Study Notes: A Small Helical Binder on a Bacterial N-Acetyltransferase

A tryptophan on one strand of the target is the landmark of this site, a broad aromatic surface that a binder can cover. The target is a protein N-acetyltransferase of the RimJ/RimL family, from bacteria, and the binder is a 63-residue minibinder. Structures and rankings alike are computed from predicted models; nothing here has been measured.

Target sequence: MKTEEKQLYTETDRLYIKTLEKEDYERWTEGFRHRLPSQHKFDGDSINLEEWSQERFDGMVEQFEKMAENDDLYVLGIFRKSDDKHIGKIDLSTIMRDNFQWGMIGYRIHNQFWNQGYGTEAVSEGLTLAFEELGYHRVEAHINLDNPASIRLAEKVGLTFECTRKRFIYEDDKWTDNHVYVKNAD
Starting binder sequence: MPTAEELMQQRAEVKEAVKNGEISVDELYRKLSEIYAKFYELYENGKIEELDFMIIALLRSFF

The landmark is the target's Trp102, with Ile95 and Met96 close by. A second greasy area holds Phe168, Ile169, Tyr170 and Trp175, while acids such as Asp91, Asp98 and Asp173 add negative charge. The binder covers this ground with three helices and a short tail. Each candidate below is compared with the baseline, the best design so far, which at first is the starting design. Try to guess each answer before reading it.

Problem: The first candidate carries V18F on helix 1, S33Y on helix 2, D52Y on helix 3 and S61M in the tail. How does it rank?
Solution: It ranks lower, and the baseline stays. In the baseline, Val18 packs against the target's Met96, Ser33 hydrogen-bonds to the backbone of Phe168 and touches Trp175, Asp52 only grazes Gln63, and Ser61 hydrogen-bonds to Asp91. The new model settles on no reliable placement, so its contacts cannot be read. Four larger side chains arrive together, and the loss cannot be pinned on any one.

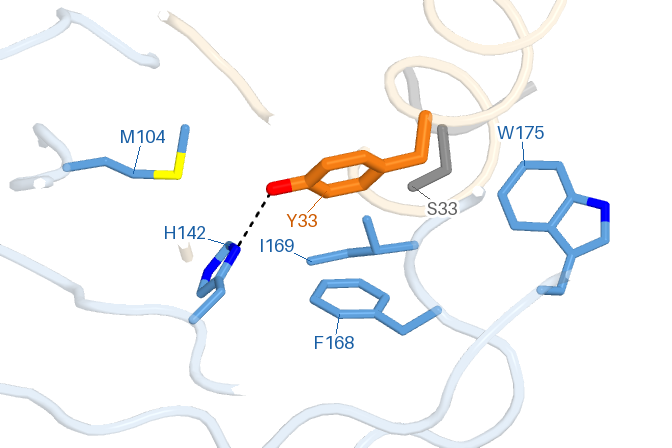
Close-up of S33Y, with the old side chain in gray, the new one in orange and the target's Met104, His142, Phe168, Ile169 and Trp175 in blue. In every panel, a dashed line is a polar contact in that particular model; some don't hold up in repeat predictions, and the text doesn't count them.

Problem: A single substitution, L51M, is made on helix 3. Does it matter?
Solution: Hardly; the predicted ranking is about level, and the baseline stays. Leu51 rests on the target's Met60, and so does Met51. Both side chains are hydrophobic and similar in size, which probably explains the tie.

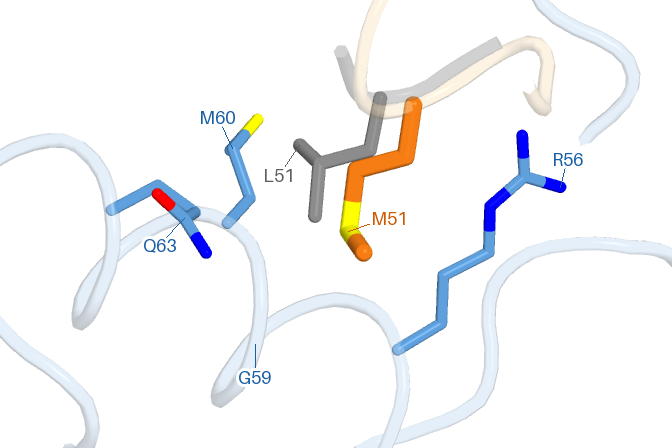
Close-up of L51M with the target's Arg56, Gly59, Met60 and Gln63.

Problem: This candidate combines A4P on helix 1, L28F and E44K on helix 2, and S61G in the tail. Up or down?
Solution: A predicted gain, and it becomes the new baseline. Leu28 touches only Trp102, whereas Phe28 reaches Ile95, Met96 and Trp102. Glu44 sits near the like-charged Asp173; Lys44 forms a salt bridge with it. Gly61 gives up the hydrogen bond to Asp91, and residue 4 has no lasting contact either way. The better charge match at position 44 may help, but the four substitutions share the credit.

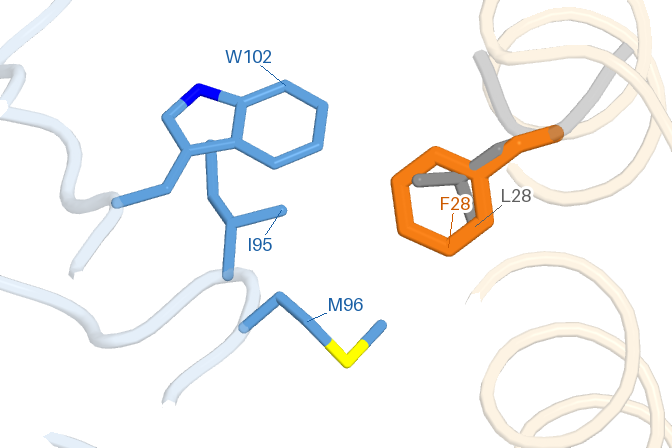
Close-up of L28F with the target's Ile95, Met96 and Trp102.

Problem: Now F28N and E41R are introduced together on helix 2. What follows?
Solution: A large predicted loss; the baseline is kept. Phe28 had covered Ile95, Met96 and Trp102, while Glu41 hydrogen-bonded to Tyr170 but lay near the like-charged Asp173. The model no longer places the binder with confidence. Small, polar asparagine is likely a poor match for that greasy surface, though this pair cannot separate the two effects.

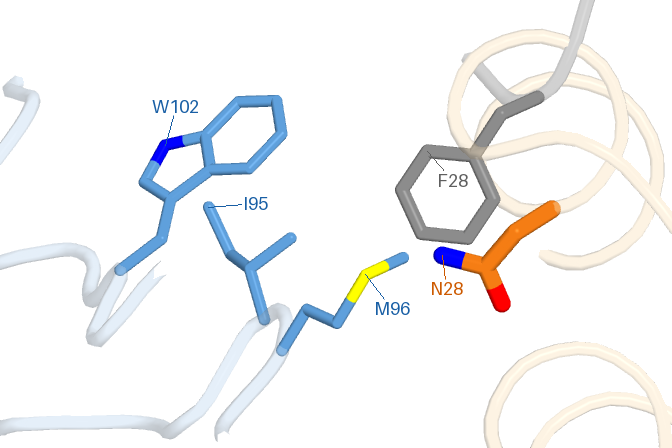
Close-up of F28N with the target's Ile95, Met96 and Trp102.

Problem: S33L stands alone on helix 2. Is a greasier side chain welcome here?
Solution: The candidate ranks far lower, so the baseline remains. Ser33 hydrogen-bonds to the backbone of the target's Phe168 and packs on Trp175. With leucine, the predicted complex has no dependable arrangement. Leucine's side chain cannot hydrogen-bond, which is a plausible reason for the drop.

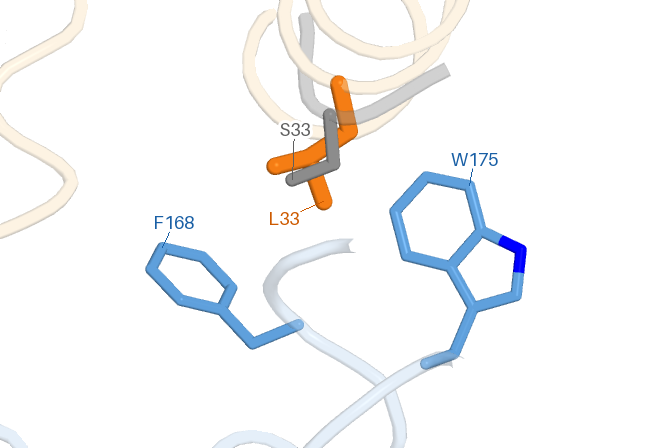
Close-up of S33L with the target's Phe168 and Trp175.

Problem: F28Q is tested by itself on helix 2. Can a longer polar side chain serve?
Solution: Again a large predicted loss, with no change of baseline. The contacts of Phe28 with Ile95, Met96 and Trp102 are replaced by a model too uncertain to interpret. As this is the only substitution, the loss belongs to position 28, and the likely cause is a polar group replacing an aromatic one.

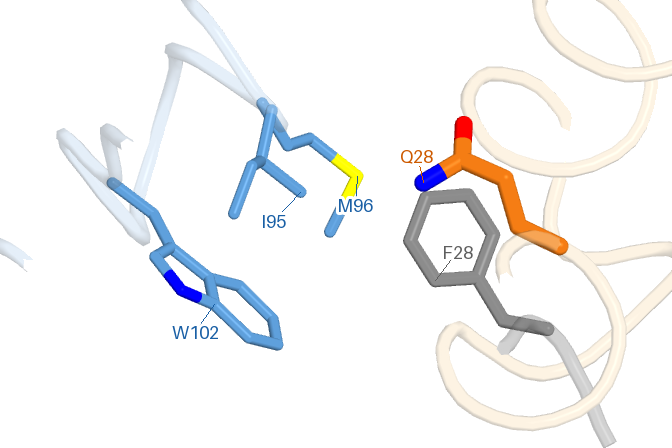
Close-up of F28Q with the target's Ile95, Met96 and Trp102.

Problem: Four substitutions come together: Y36L on helix 2, L59Y and R60K on helix 3, and F62L in the tail. Where does the candidate land?
Solution: It ranks lower than the baseline, which stays. Residue 36 only skims Tyr170 before and after, Tyr59 keeps leucine's contacts with Met67 and Asp72, and Leu62 still packs on Ile169. Arg60 had packed on Phe168, but Lys60 finds no lasting partner. That is the clearest direct loss, yet the group does not show whether it decides the result.

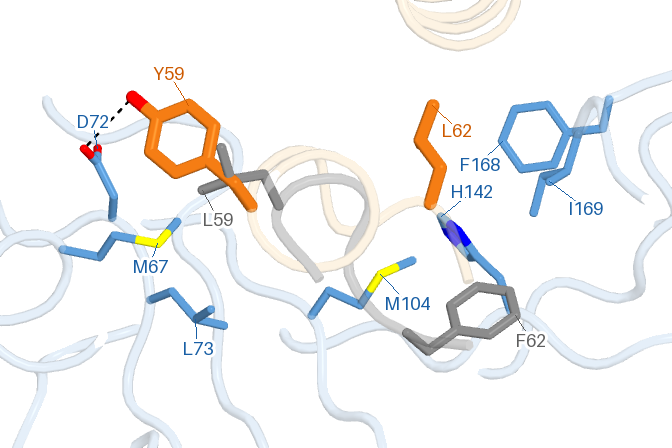
Close-up of L59Y and F62L with the target's Met67, Asp72, Leu73, Met104, His142, Phe168 and Ile169.

Problem: F62K, alone in the tail, trades an aromatic ring for a charged chain. Gain or loss?
Solution: A predicted gain, and the candidate is the new baseline. Phe62 packs on the target's Ile169. Lys62 keeps that contact and adds hydrogen bonds to Asn144 and Asn178. Lysine probably suits this mixed spot because its chain can pack while its charged end meets polar neighbors.

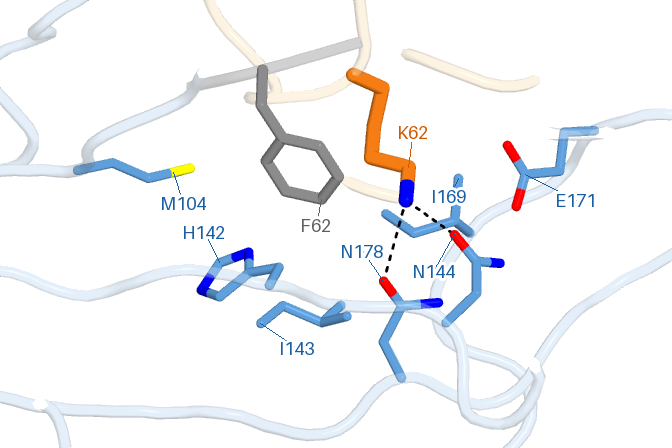
Close-up of F62K with the target's Met104, His142, Ile143, Asn144, Ile169, Glu171 and Asn178.

Problem: D26E on helix 2 and L59F on helix 3 look conservative. Are they?
Solution: Not by the prediction, which puts the pair far lower; the baseline holds. Glu26 keeps aspartate's salt bridge with Arg165. Phe59 stays on Met67, adds Asp72 and makes a backbone hydrogen bond to Ser93. Elsewhere, Leu58 loses Leu73 and Asp91, and Tyr40 loses its hydrogen bond to the backbone of Asp172. These contacts do not clearly explain so large a drop.

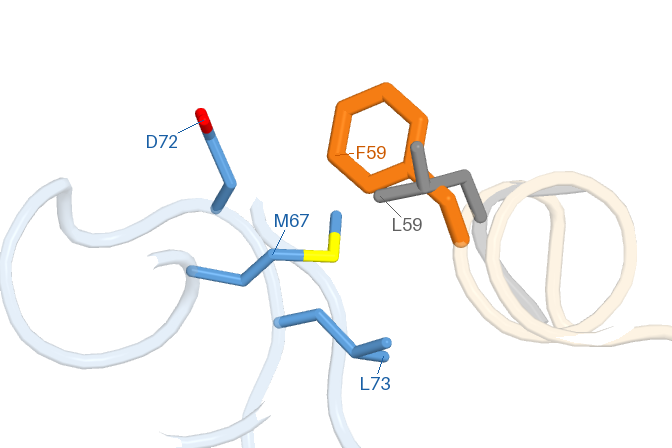
Close-up of L59F with the target's Met67, Asp72 and Leu73.

Problem: K19N on helix 1 joins G61L and K62R in the tail. What is the verdict?
Solution: A large predicted loss, leaving the baseline in place. Asn19 swaps a salt bridge with Asp98 for a hydrogen bond and still packs on Met96. Leu61 gains contacts with Asp91, Ser93, Met104 and Ile105. Arg62 forms a salt bridge with Glu171 but drops Asn144, Asn178 and Ile169. Lysine and arginine share a positive charge, so charge alone may not satisfy position 62, although the three effects remain tangled.

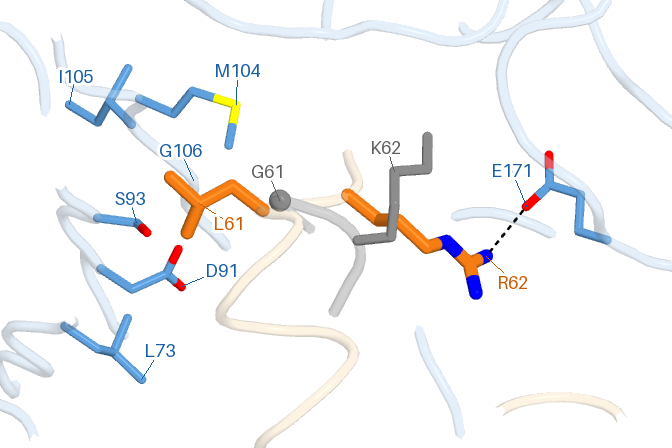
Close-up of K62R and G61L with the target's Leu73, Asp91, Ser93, Met104, Ile105, Gly106 and Glu171.

Problem: V18L on helix 1 and V25W on helix 2 both add bulk near Trp102. Does the ranking rise?
Solution: No, it ranks lower and the baseline stays. Val18 barely reached Met96, while Leu18 packs on Met96 and Trp102; Trp25 adds Phe100 to valine's contact with Trp102. Meanwhile Lys15 loses a hydrogen bond to the backbone of Thr94, and Phe63 loses its backbone hydrogen bond to Lys89. Extra packing evidently does not guarantee a gain, and the contacts leave the cause open.

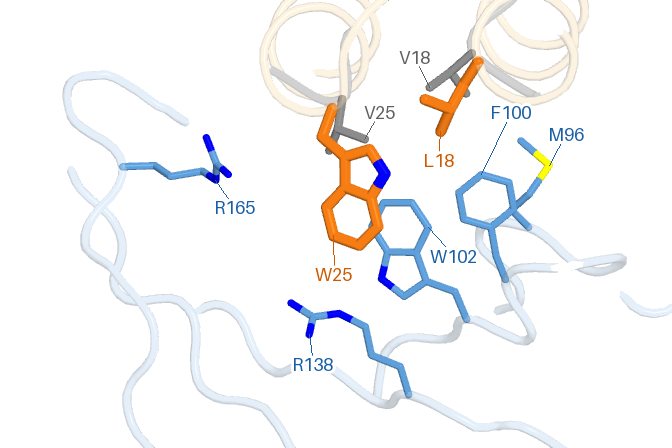
Close-up of V25W and V18L with the target's Met96, Phe100, Trp102, Arg138 and Arg165.

Problem: S33Y and Y40G on helix 2 are combined with M54L and L58M on helix 3. How does this foursome do?
Solution: It ranks far lower; the baseline is unchanged. Tyr33 packs on Ile169 and Trp175 but loses the hydrogen bond to the backbone of Phe168. Gly40 abandons both Tyr170 and the backbone of Asp172. Leu54 only brushes Trp52, where methionine had packed on Trp52 and Met60. Met58 keeps Phe64 and Leu73 but trades Asp91 for Lys89. Glycine has no side chain to replace tyrosine's contacts, a likely contributor among several.

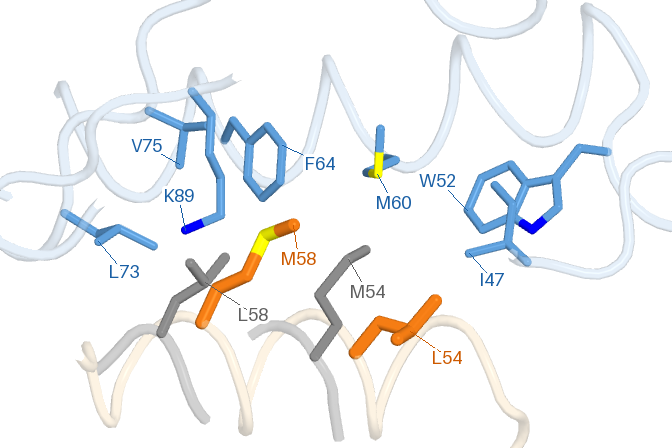
Close-up of L58M and M54L with the target's Ile47, Trp52, Met60, Phe64, Leu73, Val75 and Lys89.

Problem: K19A on helix 1 and S33N on helix 2 are made together. Which way does this go?
Solution: A predicted gain, giving a new baseline. Ala19 forfeits lysine's salt bridge with Asp98 and its packing on Met96. Asn33 keeps both of serine's contacts, the hydrogen bond to the backbone of Phe168 and the packing on Trp175. Elsewhere, Arg11 and Lys15 gain salt bridges with Asp72. Asparagine, small and polar like serine, seems to suit position 33, but the pair shares the credit.

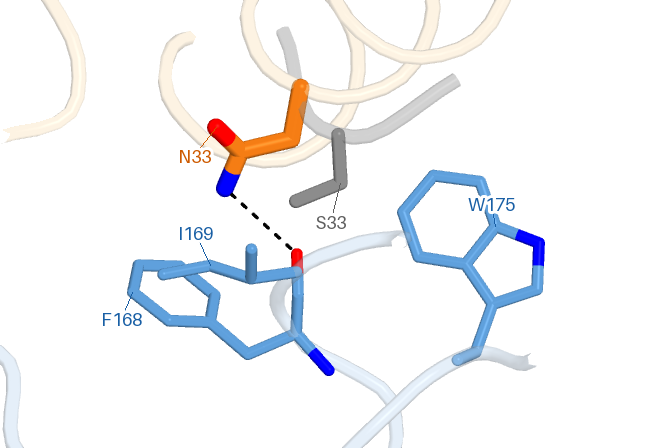
Close-up of S33N with the target's Phe168, Ile169 and Trp175.

Problem: K15R and V18L on helix 1 are paired with E41Q on helix 2. Better or worse?
Solution: The candidate ranks higher and becomes the baseline. Lys15 had a salt bridge with Asp72 and a hydrogen bond to the backbone of Thr94; Arg15 gives up the former, bonds to the backbone of both Thr94 and Ile95, and packs on Met96. Leu18 adds Phe100 to valine's contact with Met96. Gln41 loses the hydrogen bond to Tyr170 but also removes a negative charge near Asp173, which may help. No single substitution can claim the gain.

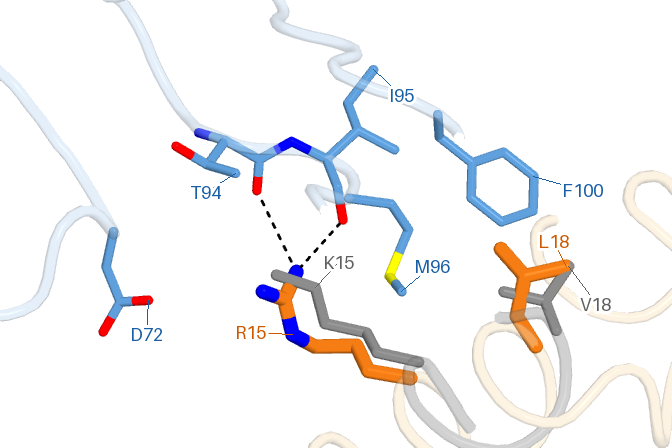
Close-up of K15R and V18L with the target's Asp72, Thr94, Ile95, Met96 and Phe100.

Problem: Y29M on helix 2, L58K on helix 3 and F63G in the tail form the next candidate. What happens?
Solution: A predicted loss, so the baseline stays. Met29 keeps Phe168 and gains Trp102 but loses His142 and the hydrogen bond to Glu140. Lys58 retains leucine's contacts with Phe64, Leu73 and Asp91, adding Val75 and a salt bridge with Asp91, though it sits near the like-charged Lys89. Gly63 loses its contacts with Lys89, while its backbone bonds to His142 and Ser150 instead. This trio alone cannot say which change costs most.

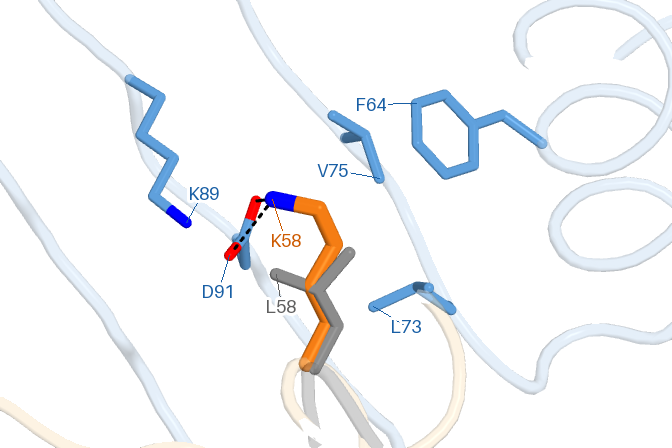
Close-up of L58K with the target's Phe64, Leu73, Val75, Lys89 and Asp91.

Problem: Here L58K is made alone on helix 3. Does lysine help or hurt?
Solution: Neither, as the predicted ranking is about equal and the baseline remains. Lys58 shows the same contacts as in the previous candidate. Attraction to Asp91 and repulsion from Lys89 may roughly cancel. The earlier loss therefore probably lies with Y29M, F63G or the combination.

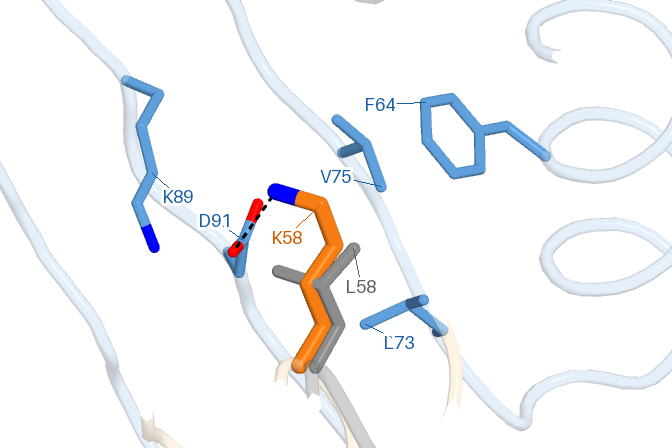
Close-up of L58K, tested alone, with the target's Phe64, Leu73, Val75, Lys89 and Asp91.

Problem: Y36R on helix 2, I55N on helix 3, and G61W and F63S in the tail are introduced together. Can the interface absorb them?
Solution: The candidate ranks far lower, and the baseline stands. The binder shifts on the target. Arg36 leaves Ile169 and barely meets Met104, Asn55 loses Phe64, and Ser63 loses Lys89, while Trp61 packs on Lys89. Polar asparagine is a doubtful replacement for isoleucine against Phe64, but the shift blurs every individual effect.

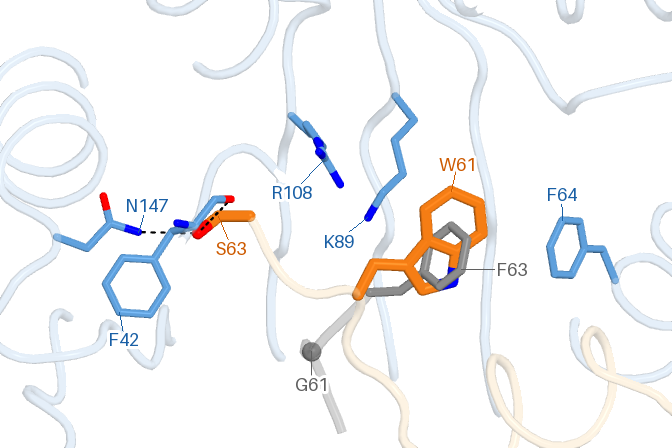
Close-up of F63S and G61W, the old binder laid onto the new pose, with the target's Phe42, Phe64, Lys89, Arg108 and Asn147.

The overall best is the baseline set by K15R, V18L and E41Q, which is predicted to rank far higher than the starting design.
Final binder sequence: MPTPEELMQQRAEVREALANGEISVDEFYRKLNEIYAKFYQLYKNGKIEELDFMIIALLRGKF

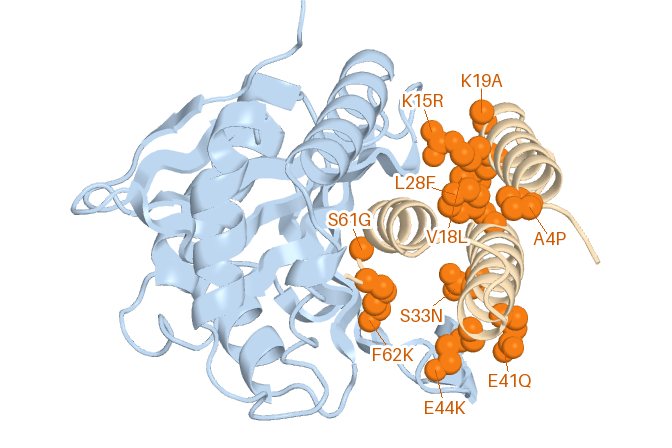
The whole final complex, target in pale blue and binder in pale orange, with side chains that differ from the start shown as orange spheres.

What does this target want from a binder? The predictions favor an aromatic side chain at position 28, against Ile95 and Met96 near Trp102; glutamine there is costly by itself, and asparagine fails in company. Position 33 wants a small polar residue that bonds to the backbone of Phe168: serine and asparagine serve, leucine alone is costly, and tyrosine appears only in losing groups. At position 62, lysine is the clearest single gain, joining Ile169 to its polar neighbors; leucine and arginine appear only in losing groups.

Helix 3 should keep a hydrophobic face. Leucine or methionine works at 51, and leucine or lysine at 58. Leucine at 59 and isoleucine at 55 look safest, although their replacements were never tested alone. Near Asp173, the evidence leans toward lysine at 44 and away from negative charge. Tyr29, Tyr40 and Phe63 are worth keeping, with the same doubt, and so is glycine at 61, where larger residues appear only in losing groups. Above all, avoid polar residues facing Trp102 and greasy ones at position 33, and do not assume that more contacts mean stronger predicted binding.